Engineer: What is the target, and where does the binder sit on it?

Analyst: It is a PemK/MazF family toxin from a type II toxin-antitoxin system of Erysipelotrichaceae. The site is a helical face with neighboring strand and loop residues. All structures and binding changes here are computed predictions, not observations.

Engineer: Here is the target: MKVEKGQVVYLKTENKNGKGHIQMGRRPFLVVSNDIGNRFSEFAMVVPLTTKLKKLSQPTHVVIDYNNSMVICEQIFTIRQSDIVKIECKISEFQMKFVDECLKNALGVV

And the starting nanobody, our first baseline: QVQLQESGGGLVQAGGSLRLSCAASGNISSIIAIGWYRQAPGKEREFVAAITNDDRTVYADSVKGRFTISRDNAKNTVYLQMNSLKPEDTAVYYCASSSDEYWGQGTQVTVSS

Predicted starting complex, target first:
């Protein structure tokens, strides 16, 4: 399954009590990599979401219309797309424009 | 239920200015951002500008420096100030919520050369 930019996803995790079952991680992530990369690579780039709305004035943080979650744009991860266990939704173009600005701020680009 | 209603469209000469208004009614507590799209005949709808409930703004590159989005919380209204208008700005302008759930009916802006 290939992801698209702007999708909210959950990643698999390993149960520490030794059951060996693949479980859904508790933290949602937002896909921020472009769709050419998402289509043709085994990888994608994601940022975490949190419902803990702290440091909202920080230019790398933005709240989106998914469970009133804050996007933490300074925490950029590369993941294997095979590690994604659920695609929850896709946020609107409006929200993705604000996330893109926060990503530019996090990376120091214009 | 939220209602969005655009106003302020019209005919203006190139180089002129126009201010669009987007009045919101109903329960808007769940709306994080309000903004503008536009659509010219035969073209796809394009993003213009948006403002969040904490006054962050974003603009399309084609309007940056000429358009300014703002809001008046007392009037529950979002404004789009359009300066230095060009014929290419001619379109129906739509106000929309960040979730794409609520849309206005559109207001026509026509910029004559």
């Amino acid at each position: 399954m290939k992801v698209e930019k702007g999708q909210v996803v959950y990643l698999k995790t390993e149960n520490k009590n030794g059951k060996g079952h693949i479980q859904m991680g508790r933290r949602p992530f937002l896909v921020v990599s472009n769709d050419i990369g998402n289509r043709f690579s085994e990888f994608a780039m994601v940022v975490p979401l949190t419902t803990k709305l702290k440091k909202l004035s920080q230019p790398t943080h933005v709240v989106i219309d998914y469970n009133n979650s804050m996007v933490i744009c300074e925490q950029i991860f590369t993941i294997r797309q095979s590690d994604i266990v659920k695609i929850e939704c896709k946020i609107s173009e409006f929200q993705m424009k604000f996330v893109d600005e926060c990503l530019k701020n996090a990376l120091g680009v214009v | 239920q939220v209602q969005l209603q655009e106003s302020g469209g019209g005919l203006v000469q190139a180089g002129g200015s126009l201010r669009l208004s987007c009045a919101a009614s109903g329960n808007i507590s769940s709306i994080i951002a309000i903004g503008w799209y536009r659509q010219a005949p035969g073209k796809e709808r394009e993003f213009v500008a948006a403002i969040t409930n904490d006054d962050r703004t974003v603009y399309a590159d084609s309007v940056k420096g000429r358009f300014t989005i703002s809001r008046d919380n007392a009037k529950n209204t979002v404004y789009l100030q359009m300066n230095s208008l060009k014929p290419e700005d001619t379109a129906v302008y739509y106000c929309a919520s960040s979730s794409d759930e609520y849309w206005g009916q559109g207001t026509q802006v026509t910029v004559s050369s």

Numbering is sequential along each chain, with no antibody scheme. How do they meet?

Analyst: Binder Y37, F47, A50 and A96 pack around target F94, while binder A33, A50, T52 and V58 meet target F98. In CDR1, I32 lies against target V63, I64 and D65. Binder R56, S98 and S99 supply hydrogen bonds.

Engineer: The first round is V58Y. Is predicted binding enhanced?

Analyst: No, greatly diminished. The CDR2 valine fits against target K97, F98 and E101, whereas the tyrosine variant has no reliable pose. The ring is probably too bulky.

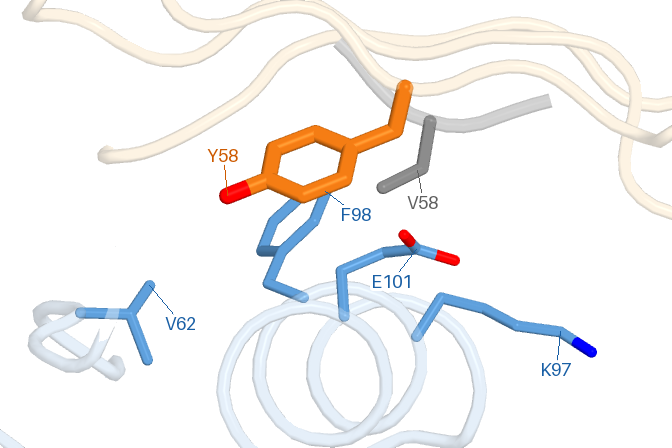
V58Y near target V62, K97, F98 and E101, with the old side chain gray, the new one orange and target residues blue. Here and below, any dashes link polar atoms that lie close in one sampled model; only those that persist from model to model count as bonds in the text.

Engineer: Tag the prediction for I51D: better, worse or tie.

Analyst: Worse. This CDR2 isoleucine only grazes target F98, and with aspartate the placement becomes uncertain. Position 51 usually faces a nanobody's core, so a charge may unsettle the loop.

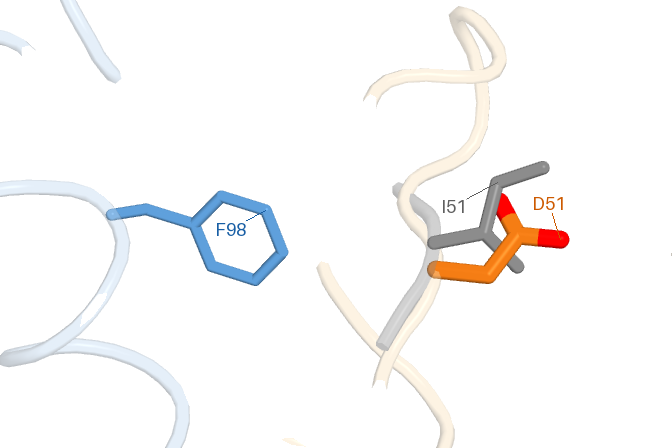
I51D beside target F98.

Engineer: Does S97L weaken or strengthen the modelled association?

Analyst: Weakens it. The CDR3 serine hardly reaches target F94, and the leucine variant finds no convincing arrangement. The contacts don't explain why.

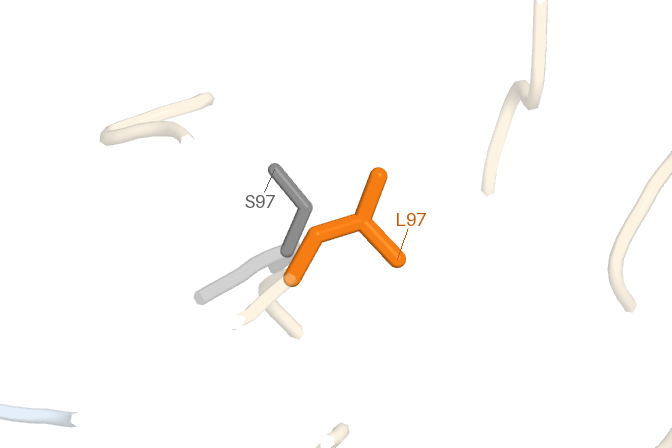
S97L, with no target residue close enough to draw.

Engineer: I'm deciding whether to order S98P. Should I expect better or worse binding than the baseline?

Analyst: Far worse; predicted binding drops. This CDR3 serine hydrogen-bonds to target D65 and, through backbone, to S92, and packs against F94 and Q95. Proline has neither a hydroxyl nor an amide hydrogen and restricts the backbone, which may be why no dependable pose emerges.

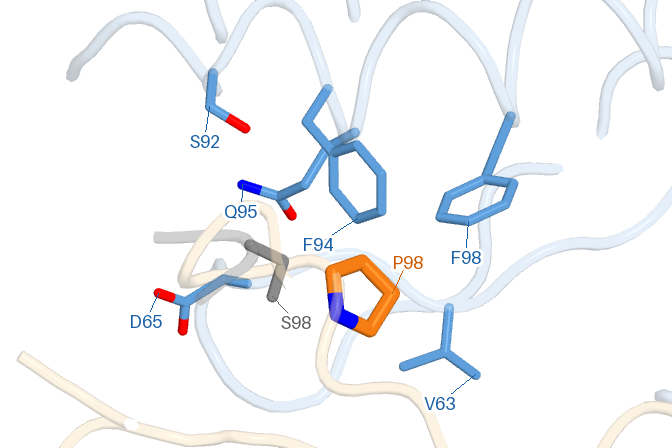
S98P among target D65, S92, F94 and Q95.

Engineer: True or false: A50S strengthens predicted binding.

Analyst: False; it gets much weaker. The CDR2 alanine rests against target F94 and F98, while the serine variant cannot be placed with confidence. A hydroxyl plausibly adds unwanted bulk and polarity beside those rings.

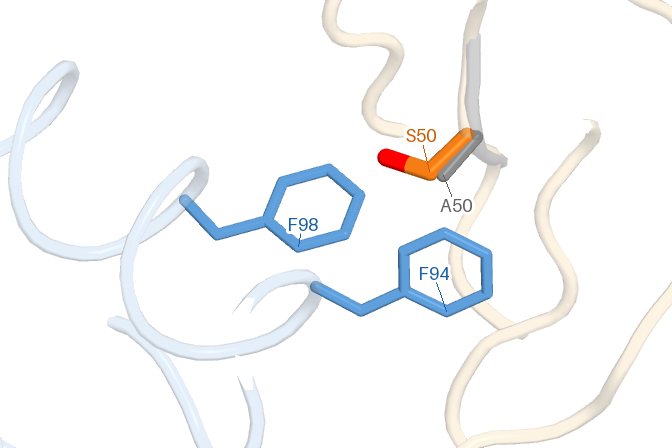
A50S laid onto the earlier pose, beside target F94 and F98.

Engineer: After T57I, does the modelled binder hold on more or less avidly?

Analyst: Apparently neither. Both side chains merely brush target F98, so this CDR2 position seems peripheral. Binder S98 loses its packing on target Q95 at no evident cost. We keep threonine.

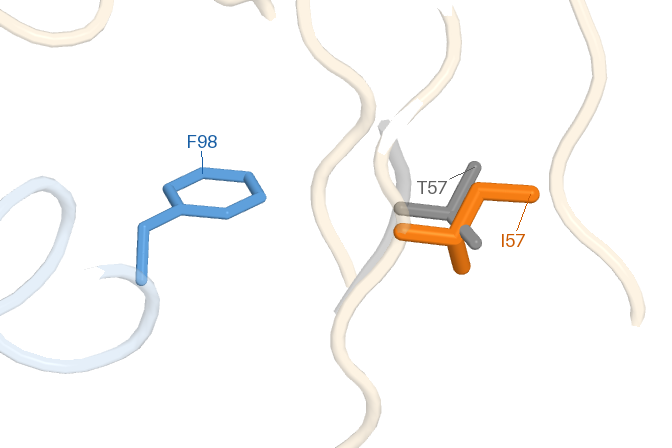
T57I beside target F98.

Engineer: Is computed binding enhanced by A96D?

Analyst: No, diminished. This CDR3 alanine packs against target F94, and aspartate leaves the pose unresolved. Burying a carboxylate against a phenyl ring is probably costly. The starting design remains the baseline.

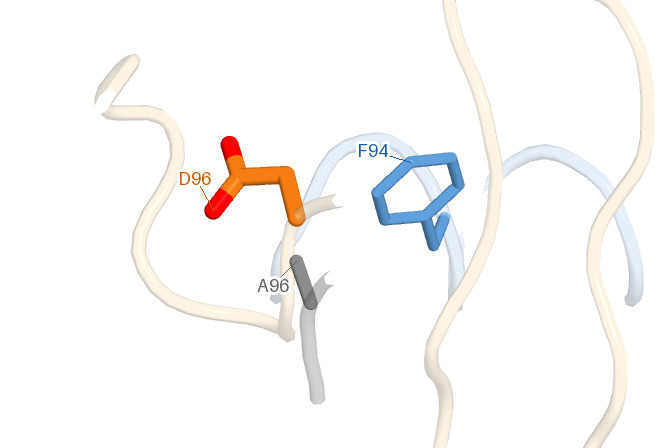
A96D beside target F94.

Engineer: How would you tag the prediction for A50G?

Analyst: Better. Where alanine presses on target F94 and F98, glycine scarcely touches them. Together with the serine result, that suggests a cramped spot where the rings benefit from extra room. A50G enters the baseline.

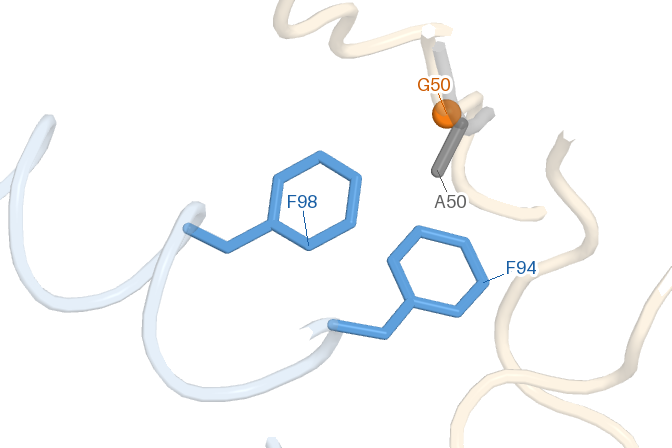
A50G beside target F94 and F98.

Engineer: Does R56F weaken or strengthen the predicted association?

Analyst: Strengthens it. The CDR2 arginine hydrogen-bonds to the backbone of target L56, Q58 and H61. Phenylalanine instead packs against target V62, F98, E101 and C102. Covering that largely nonpolar patch seems to outweigh losing those bonds and the one from binder S98 to target D65. R56F is carried forward.

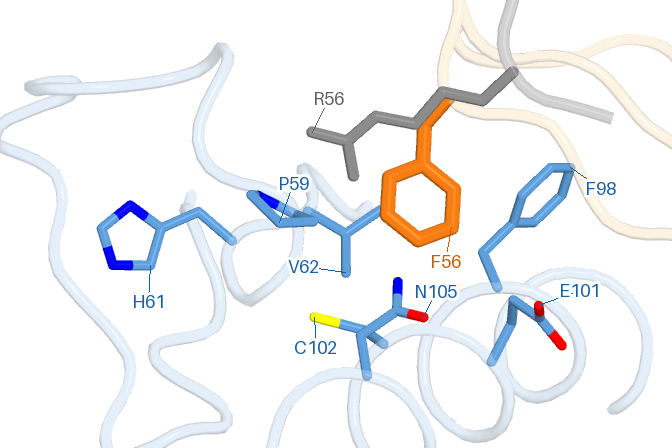
R56F among target H61, V62, F98, E101 and C102.

Engineer: Suppose I order V58L. Is it expected to bind better or worse than the baseline?

Analyst: Far worse. Leucine meets the same target residues as valine: K97, F98 and E101. A like-charge approach between binder K64 and target K104 even disappears, so the contacts don't account for the drop. As with tyrosine, size may be the trouble.

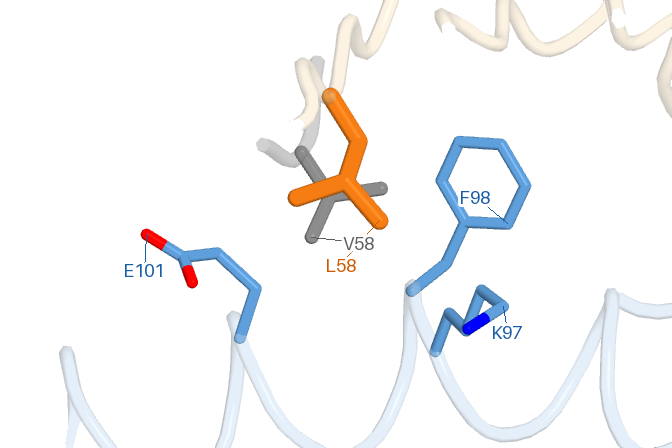
V58L against target K97, F98 and E101.

Engineer: True or false: F56W strengthens modelled binding.

Analyst: False; it weakens sharply. Both rings pack on target V62, F98, E101 and C102. Hydrogen bonds even appear from binder Y37 to target F94's backbone, and from binder S98 and S99 to target D65. None of that explains the loss, though the larger indole may fit less well. Phenylalanine stays.

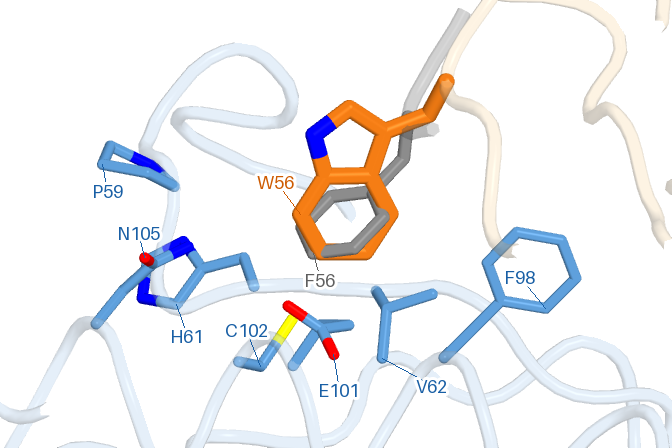
F56W among target V62, F98, E101 and C102.

Engineer: After S98E, is predicted binding more or less avid?

Analyst: Less avid, it seems. In this baseline the serine packs on target F94. Glutamate also reaches target Q95 and D65, but brings its negative charge close to that aspartate. Repulsion likely outweighs the added packing.

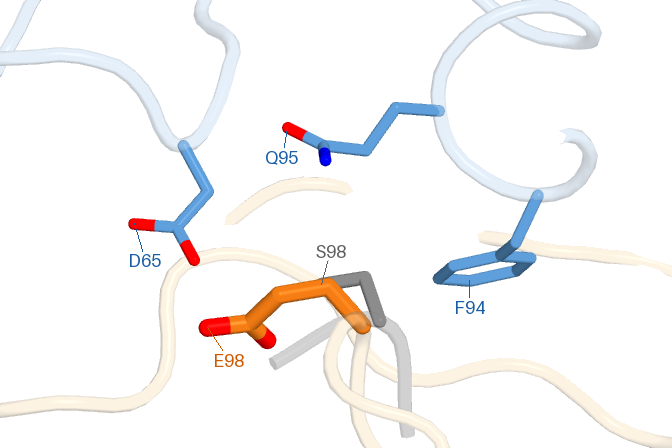
S98E near target D65, F94 and Q95.

Engineer: Is predicted binding enhanced by D100L?

Analyst: Yes, enhanced. The CDR3 aspartate has no persistent target contact, whereas leucine lies against target S92, E93 and F94. Binder Y37 gains a hydrogen bond to target E93 and binder S98 packs on Q95, while binder A33 loses its contact with F94. Either the new packing or removing an acid near E93 could help. D100L joins the baseline.

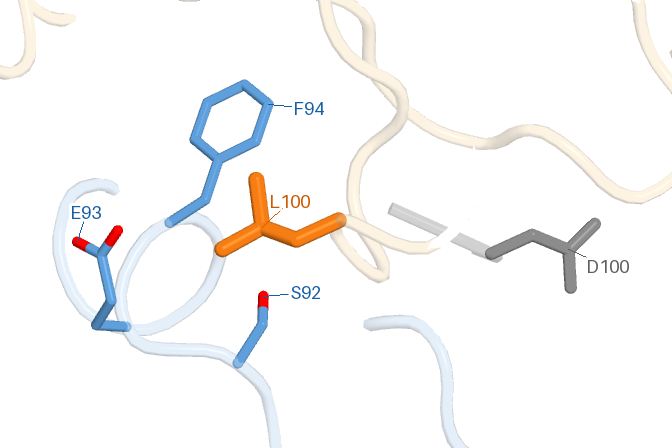
D100L near target S92, E93 and F94, with the old binder laid onto the new pose.

Engineer: Better, worse or tie for A33P, as computed?

Analyst: Much worse. The CDR1 alanine sits against target F98, and the proline variant has no trustworthy pose. Its ring could crowd that contact or distort the binder's backbone.

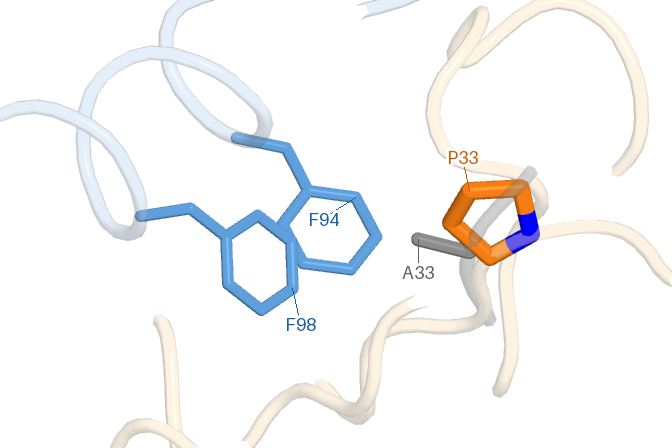
A33P laid onto the earlier pose, beside target F94 and F98.

Engineer: Does D54E weaken or strengthen the modelled association?

Analyst: Does neither. The CDR2 aspartate skims target L56 and V63, and glutamate skims only L56. Lengthening an acid at the rim seems to matter little, so aspartate stays.

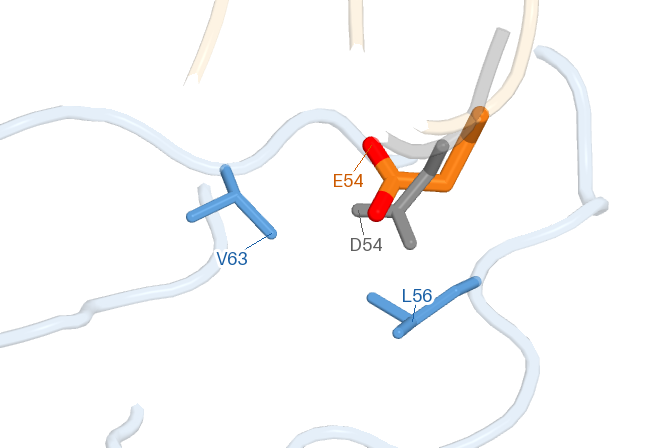
D54E near target L56 and V63.

Engineer: What about ordering V58L now that the baseline has L100? Better or worse?

Analyst: Worse; predicted binding drops again. Valine now packs on target K97 and F98, and leucine adds E101. Binder A33 regains target F94, while binder S98 loses Q95. Losing in both backgrounds suggests that valine's compact shape suits this spot.

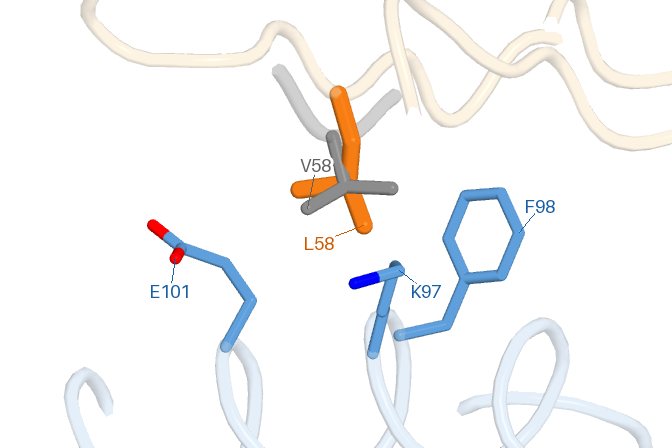
V58L against target K97, F98 and E101.

Engineer: True or false: L100I strengthens predicted binding.

Analyst: False; it is essentially unchanged. Isoleucine keeps none of leucine's steady contacts with target S92, E93 and F94. The hydrogen bonds from binder Y37 to target E93 and binder S98 to target S92 also go, while binder A33 and T52 gain packing on target F94 and V63, respectively. The tie hints that shedding aspartate matters more than leucine's particular fit. Leucine stays.

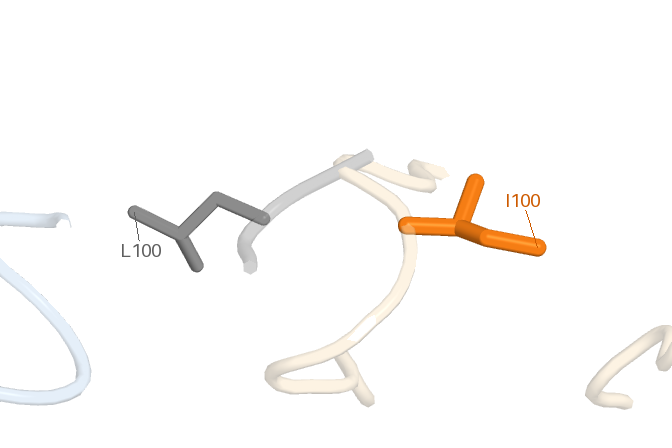
L100I with the old binder laid onto the new pose, and no target residue close enough to draw.

Engineer: Which design is best overall?

Analyst: The one with A50G, R56F and D100L. It is predicted to bind far better than the start, with a confidently modelled interface.

Its sequence is: QVQLQESGGGLVQAGGSLRLSCAASGNISSIIAIGWYRQAPGKEREFVAGITNDDFTVYADSVKGRFTISRDNAKNTVYLQMNSLKPEDTAVYYCASSSLEYWGQGTQVTVSS

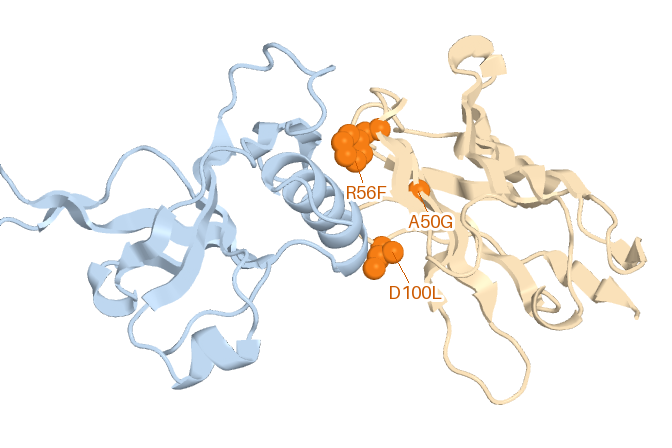
The final complex, with the target pale blue, the binder pale orange and the substituted side chains as orange spheres.

Engineer: So what does this target want from a binder?

Analyst: The predictions favor a close, mostly nonpolar fit around target F94 and F98. Framework Y37 and F47 provide aromatic packing on F94, while binder A33, T52 and V58 meet F98, and binder I32 covers target V63 to D65.

On the binder, they favor glycine at 50, valine at 58, and phenylalanine at 56 to cover the patch around target V62 and C102. Serine suits 98, and leucine or isoleucine suits 100. Positions 54 and 57 tolerate the substitutions tried.

They disfavor extra bulk at binder positions 50, 58 and 97, tryptophan at 56, proline at 33 or 98, and acids at 51, 96, 98 or 100. Extra contacts alone do not promise better predicted binding: this site seems to reward side chains that leave room for its two phenylalanines and keep negative charge away from target D65 and E93.